# A helical minibinder against dephospho-CoA kinase

The starting design is a helical minibinder of 69 residues, set against the GTP-dependent dephospho-CoA kinase of Halobacteriales.

Target sequence: MPTVVARLPAAKRHHFTEPLGPLFTDTESLLEAAGEPIVAIGDVVTAHLGAAGCQPTLSVVDGRTERGPIPEWVQTDRPAAAIERPVENPAGTITAELVDAIEAGLDTSEPTRVVVEGEEDLAVLPAVLLAPTGATVVYGQPGEGMIAAAVDGPTRARCRDRLDLLDHEAEFWASIR

Starting design: RRELLERYRDELEEAGREIARRSGYDYDDVLRELEEQFEKVEDDDADDFIDYLRNYPPMFVEMLRKLRQ

The two are predicted to dock like this:
Amino acid sequence: MPTVVARLPAAKRHHFTEPLGPLFTDTESLLEAAGEPIVAIGDVVTAHLGAAGCQPTLSVVDGRTERGPIPEWVQTDRPAAAIERPVENPAGTITAELVDAIEAGLDTSEPTRVVVEGEEDLAVLPAVLLAPTGATVVYGQPGEGMIAAAVDGPTRARCRDRLDLLDHEAEFWASIR
Amino acid sequence: RRELLERYRDELEEAGREIARRSGYDYDDVLRELEEQFEKVEDDDADDFIDYLRNYPPMFVEMLRKLRQ
């Protein structure tokens, strides 16, 4: 069974909708602005980056990308990840297994795909907290497009504030936050 | 294939209205393009294509602009 280290109460979901960075609908413009390493959260984001020729250092997906929600004209063979790490991450949670997989993917030079059974959208939080300053965490903004969150002091501080809204295991997160 | 298009007609028309609203493009032109792109999608991917249109309309608009160049 996966080890849940944070849980989002349904009543608090609205605190997580404010974008952590600028919104892009044009992948090339996003890539011009993005610093490395690039971390992609979500199947559609990963697909658009791949179509523009970008293989993220780390991608976190639920596996639907391999079956292709991608429109035909989004035409680049997705680069094969060198490492695939399956994890379980139930909806509305962050598991230790997910956090460990993210950290491992950031600690290696080989592109890593974390394949989540469950939901991956809260992965933005550990990704920002663990990624080095200068990295970009790219995630989907429903109804709009893609957000490019530059990893810096202010963005990490916003993510720590979000962590404080979660029911979370303080000892686990102490070394990360 | 015509049967699959009829199955998803309501969804395509709804997506077409939202895309036209956001882009300023003519609705009939948008719907025609959506139907053309839908016909290129594998049958097994139809639901995912509809979900993409619902969740990321502005990205579809941007891709349409590029295709028309």

The binder's third helix, fourth helix and connecting loop form most of the interface. Its Tyr52, Tyr56 and Met59 cover the target's Val44, His48 and the Gly140–Met146 segment, while its second and fourth helices meet the target's Pro71–Trp73 loop. All structures and binding effects described here are computed, and none is measured. Each step mutates the template, the best design so far, and is judged against it.

## The connecting loop and the contact with Trp73

Step 1 puts glutamine in place of Asp45 and leucine in place of Tyr56, and predicted affinity decreases. In the template, Asp45 only grazes the target's Arg67, whereas Tyr56 lies against its Val44, Gly140 and Gly145. The mutant cannot be placed reliably. Losing the ring is a plausible cause, but the two mutations cannot be separated.

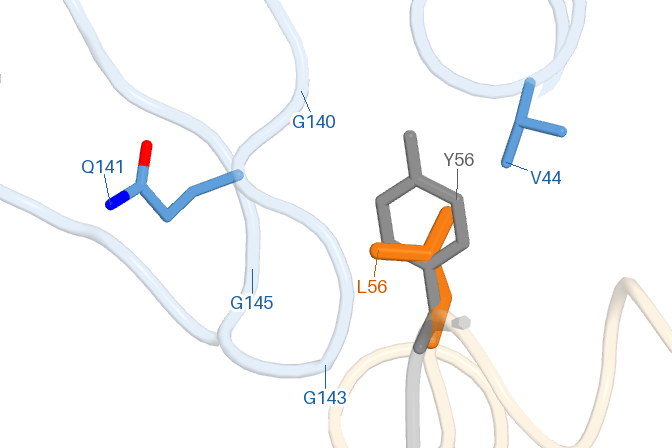
Leucine (orange) in place of Tyr56 (gray), with target residues including Val44, Gly140 and Gly145 in blue. The close-ups each come from a single predicted structure, whose polar contacts are dashed; the text counts only contacts that most of the models share.

In step 2, lysine in place of Leu67 is computed to be favorable. Both side chains touch the target's Trp73, which now also meets binder Glu33 and Leu64, although some contacts with target Gly143 and Thr25 are lost. Lysine may suit this site because its hydrocarbon stem can lie along the ring while its charge stays solvated. This design becomes the template.

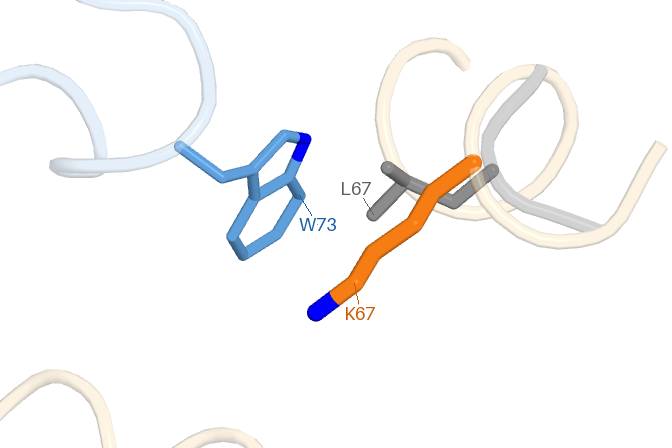
Lysine in place of Leu67, beside target Trp73.

Phenylalanine in place of Tyr56, step 3, is predicted to diminish binding sharply. The ring keeps the target's Val44, Gly140 and Gly145 but loses Pro142. No hydrogen bond was evident for the hydroxyl, so the contacts do not fully explain a penalty this large.

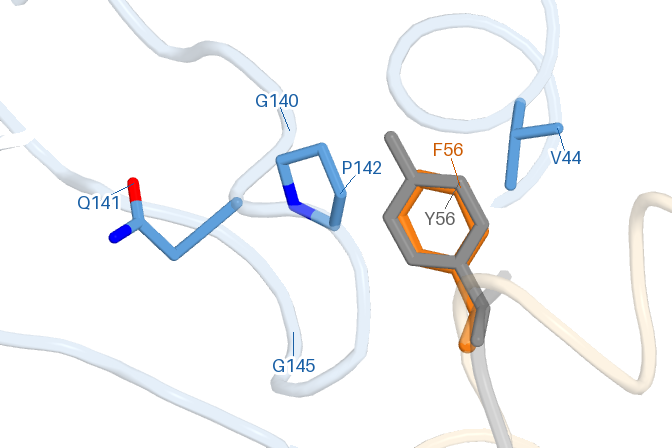
Phenylalanine in place of Tyr56, near target Val44, Gly140, Pro142 and Gly145.

## Around His48 and the glycine-rich segment

Step 4 places phenylalanine at the position of Tyr52, and predicted affinity decreases steeply. The tyrosine rests against the target's Val44, His48 and Pro69–Pro71 and forms a hydrogen bond with His48. Phenylalanine cannot make that bond, and no dependable binding mode emerges, suggesting that the hydroxyl helps position the binder.

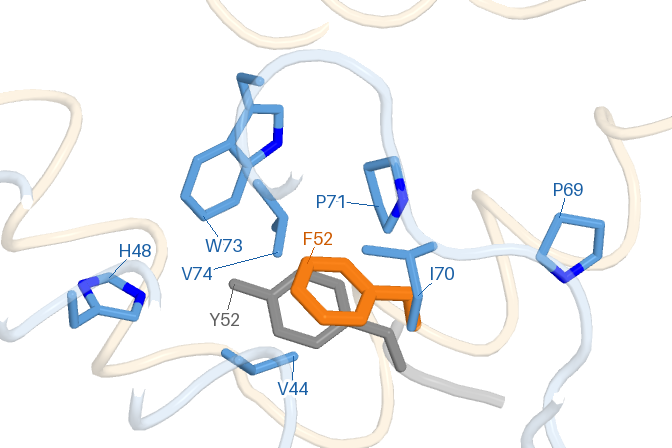
Phenylalanine in place of Tyr52, among target Val44, His48 and Pro69–Pro71.

Step 5 combines tryptophan in place of Tyr56 with leucine in place of Met63, and is predicted to boost binding. Tryptophan retains the target's Val44, Gly140 and Gly145 and trades Pro142 for Met146. Leucine keeps methionine's contacts with target His48, Pro71 and Val74. A broad ring could suit the flat surface that glycines expose, though neither mutation can be credited alone. Both enter the template.

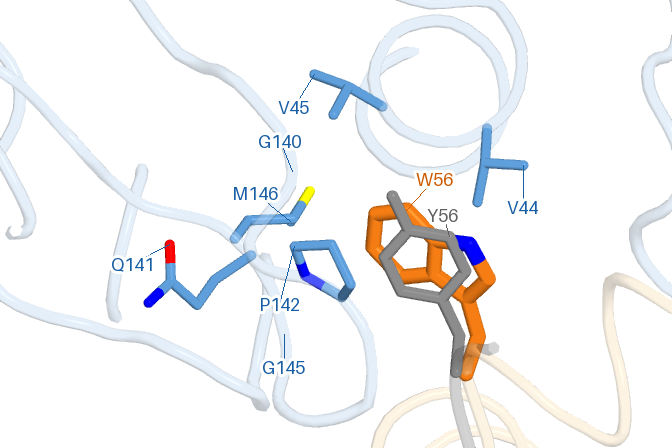
Tryptophan in place of Tyr56, with target Val44, Gly140, Gly145 and Met146.

With isoleucine in place of Glu62, step 6 is computed to be strongly unfavorable. Glutamate touches the target's Thr25 and Asp26, close to the latter's like charge. Isoleucine removes that repulsion, yet the complex has no reliable arrangement. A branched hydrocarbon probably fits this polar patch poorly.

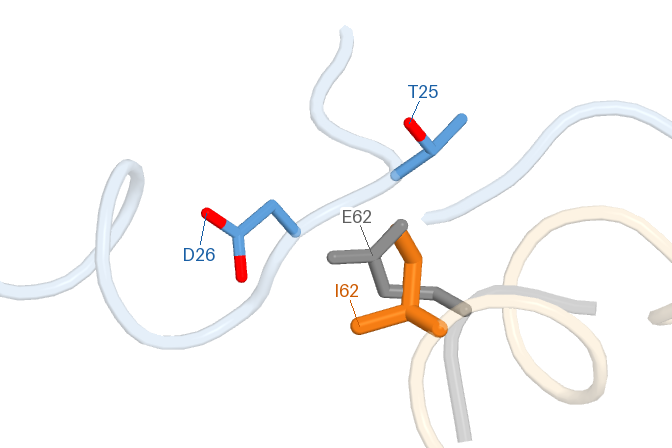
Isoleucine in place of Glu62, near target Thr25 and Asp26.

Predicted affinity increases in step 7, with aspartate in place of Asn55. Both residues make the same backbone-to-backbone hydrogen bond with the target's Gly143, so the contacts leave the gain unexplained. The aspartate is carried forward.

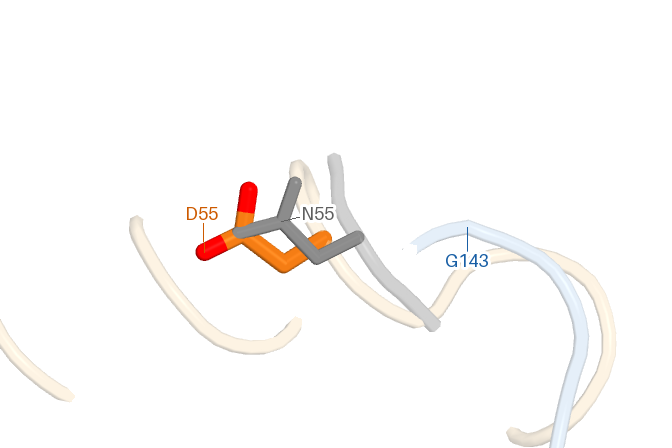
Aspartate in place of Asn55, beside target Gly143.

Step 8 introduces tryptophan in place of Leu63 and asparagine in place of Leu64, and is predicted to diminish binding greatly. Position 63 keeps the target's His48 but exchanges Pro71 and Val74 for Trp73. Position 64 loses its hold on Trp73. Excess bulk at one site, lost hydrophobic surface at the other, or both may be responsible.

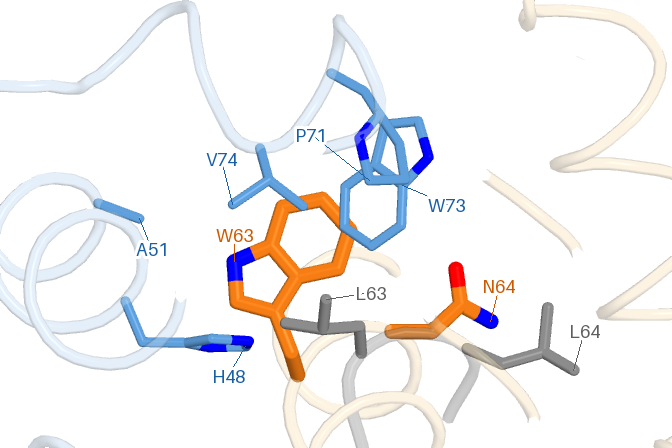
Tryptophan and asparagine in place of Leu63 and Leu64, with target His48, Pro71, Trp73 and Val74.

Phenylalanine in place of Met59 makes step 9 markedly unfavorable in the computation. It touches the same target residues, Thr25, His48, Gly145 and Met146, but its neighbors shift: binder Lys66, for example, loses its salt bridge to target Asp26. The site seems to accommodate a flexible chain better than a rigid ring.

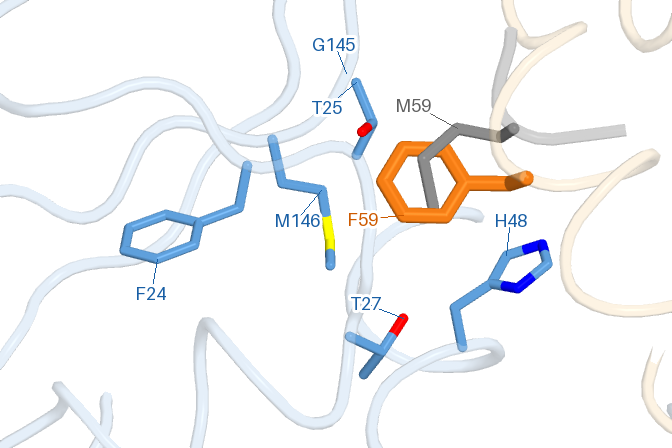
Phenylalanine in place of Met59, among target Thr25, His48, Gly145 and Met146.

## Along the Pro69–Trp73 loop

In step 10, leucine in place of Gln37 lowers predicted affinity. Leucine still touches the target's Pro71 and Trp73, but cannot reproduce glutamine's hydrogen bond to the backbone of target Glu72. Binder Glu33 and Phe60 also leave Trp73. This position appears to benefit from a polar tip.

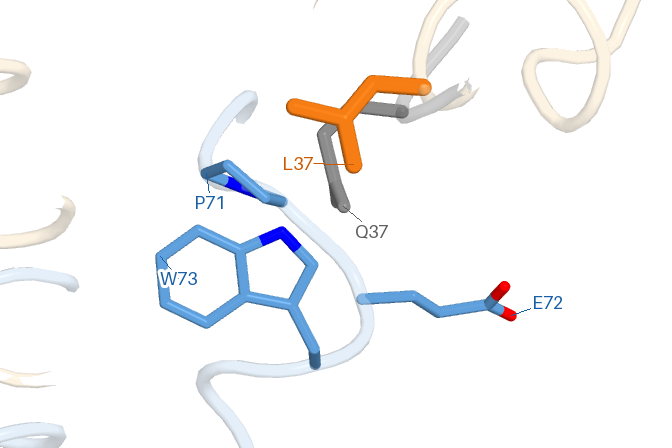
Leucine in place of Gln37, beside target Pro71, Glu72 and Trp73.

Valine in place of Tyr52, step 11, is computed to be highly unfavorable, and the binder's placement becomes uncertain. Valine has neither a ring to span the target's Val44 and Pro69–Pro71 nor a hydroxyl for His48. As with phenylalanine, hydrophobic character alone seems insufficient.

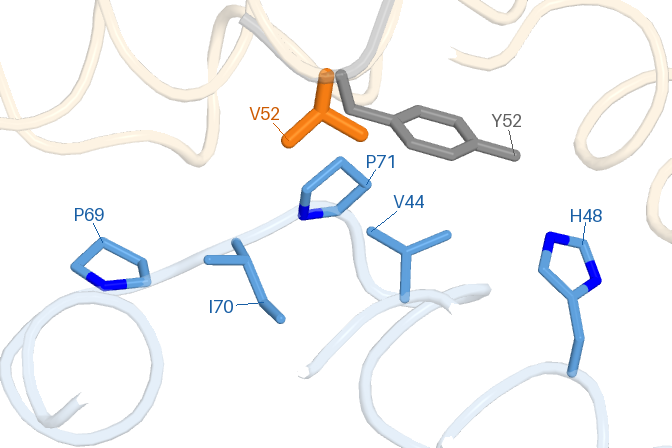
Valine in place of Tyr52, with target Val44, His48 and Pro69–Pro71.

Step 12, leucine in place of Phe49, is predicted to diminish binding. In this template phenylalanine only skims the target's Pro69, whereas leucine rests against Ile70 and Pro71. The added contact does not account for the result; the ring may instead support the binder's own fold.

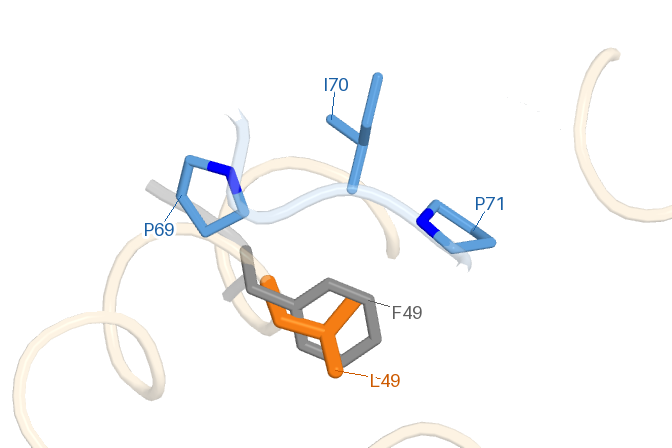
Leucine in place of Phe49, near target Pro69, Ile70 and Pro71.

Step 13 puts aspartate in place of Gln37, and predicted affinity increases. Aspartate stays against the target's Pro71 and exchanges the backbone hydrogen bond with Glu72 for a bond to Trp73, which binder Glu33 now also makes. Carboxylates are good acceptors for the indole NH of tryptophan, a likely source of the gain. The mutation joins the template.

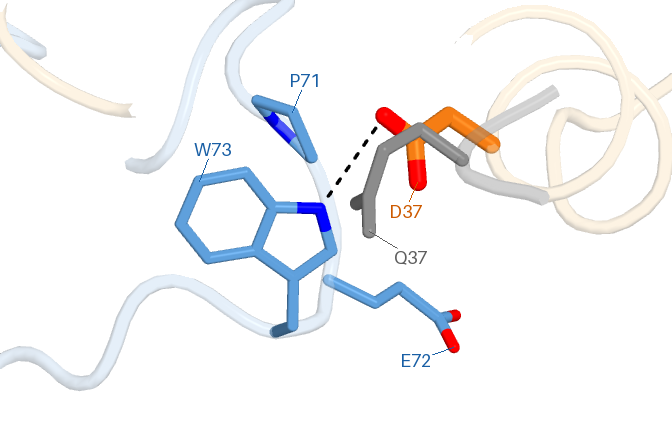
Aspartate in place of Gln37, with target Pro71, Glu72 and Trp73.

For step 14, tyrosine in place of Glu33, predicted affinity decreases substantially. The hydrogen bond to the target's Trp73 disappears, and tyrosine finds no lasting contact of its own. This side of the indole apparently suits an acidic partner better than another ring.

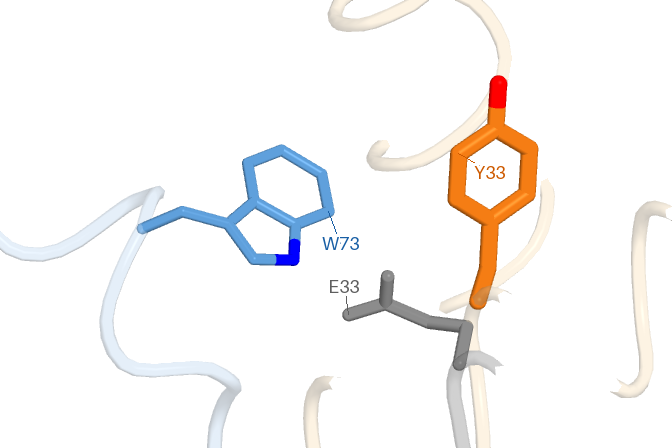
Tyrosine in place of Glu33, near target Trp73.

## The fourth helix against Asp26, Thr27 and His48

Glutamine in place of Glu62, step 15, is computed to be unfavorable. In the current template, glutamate forms hydrogen bonds with the target's His48 and with both the side chain and backbone of Thr27. Glutamine retains only the contact with Asp26. The carboxylate's bonds seem to outweigh its repulsion from that aspartate.

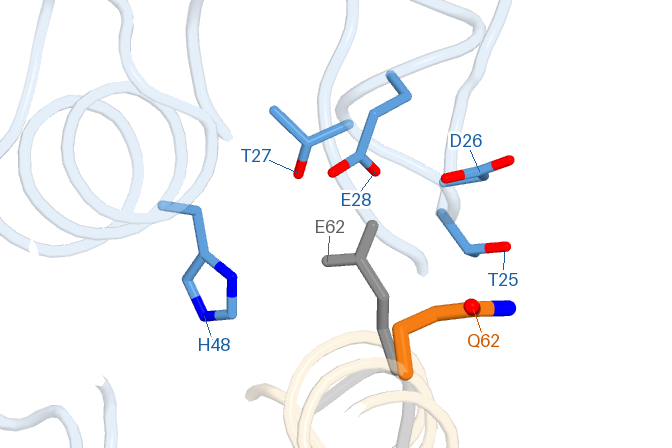
Glutamine in place of Glu62, with target Asp26, Thr27 and His48.

Step 16 tries valine in place of Leu63, and predicted affinity decreases sharply. Valine keeps the target's Trp73 and Val74 but no longer reaches His48 or Ile70, and binder Glu33 loses its bond to Trp73. It is probably too short for this site, and its branching near the backbone is also less suited to a helix.

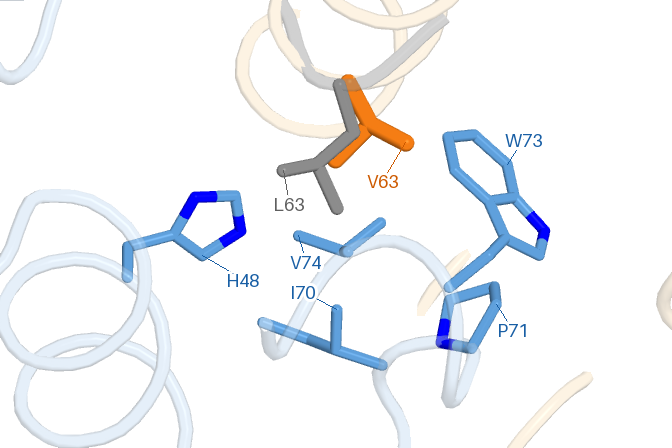
Valine in place of Leu63, among target His48, Ile70, Trp73 and Val74.

Histidine in place of Glu62 and isoleucine in place of Lys67, together step 17, are predicted to diminish binding severely. Histidine bonds to the target's Glu28 but gives up Thr27 and His48, while isoleucine still touches Trp73. Both changes resemble earlier ones, in which glutamate outperformed its substitutes and lysine outperformed leucine, so either could contribute.

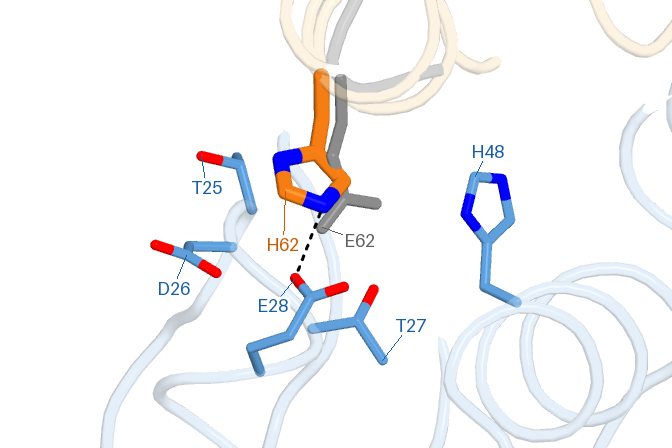
Histidine in place of Glu62, with target Thr25–Glu28 and His48.

Step 18 pairs methionine in place of Glu62 with phenylalanine in place of Leu63, and is computed to be very unfavorable. No credible bound arrangement is found. Methionine cannot replace the hydrogen bonds to the target's Thr27 and His48, and phenylalanine may crowd leucine's site between His48 and Val74. Their separate effects are unknown.

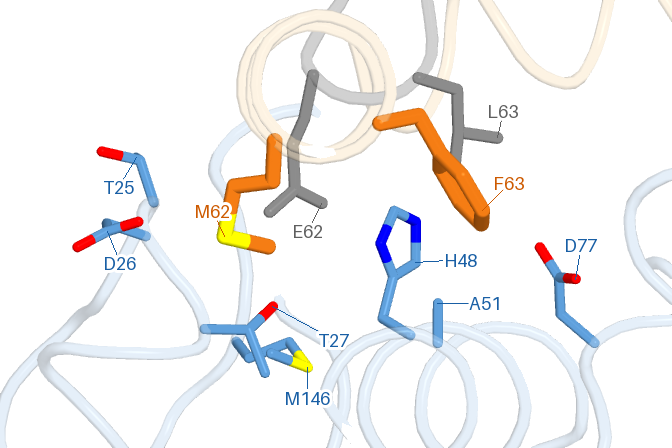
Methionine and phenylalanine in place of Glu62 and Leu63, near target Asp26, Thr27 and His48.

## The interface as a whole

The best design is the template from step 13, carrying the mutations to Asp37, Asp55, Trp56, Leu63 and Lys67. Its predicted affinity is far higher than that of the starting design, and its interface is modelled with confidence.

Final design: RRELLERYRDELEEAGREIARRSGYDYDDVLRELEEDFEKVEDDDADDFIDYLRDWPPMFVELLRKKRQ

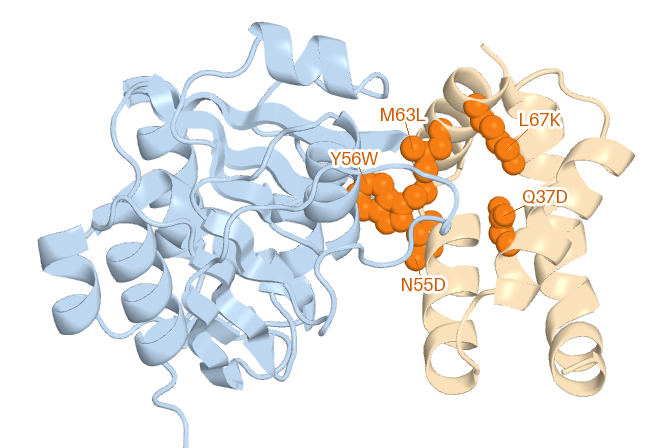
The final complex, with the target pale blue, the binder pale orange and side chains that differ from the start as orange spheres.

The predictions favor a closely fitted hydrophobic center with well-placed hydrogen bonds. In the binder, Tyr52 supplies a ring against the target's Val44 and a hydroxyl for His48. Position 56 favors a large aromatic with a polar group, tryptophan or tyrosine, over the target's glycines. Flexible Met59 and medium-sized Leu63 flank target His48, and Phe49 is preferred to leucine.

The target's Trp73 is best served by acidic groups at binder positions 33 and 37, with Leu64 and Lys67 against its ring. Binder Glu62 is favored for bonding to target Thr27 and His48 despite the neighboring Asp26, and aspartate is preferred at 55, where the backbone bonds to target Gly143.

The predictions argue against removing the hydroxyl at 52 or 56, replacing the carboxylate at 33 or 62, making 37 hydrophobic, placing a ring at 59 or shortening 63. Aromatics at 63 also fare poorly, although they appear only alongside other mutations.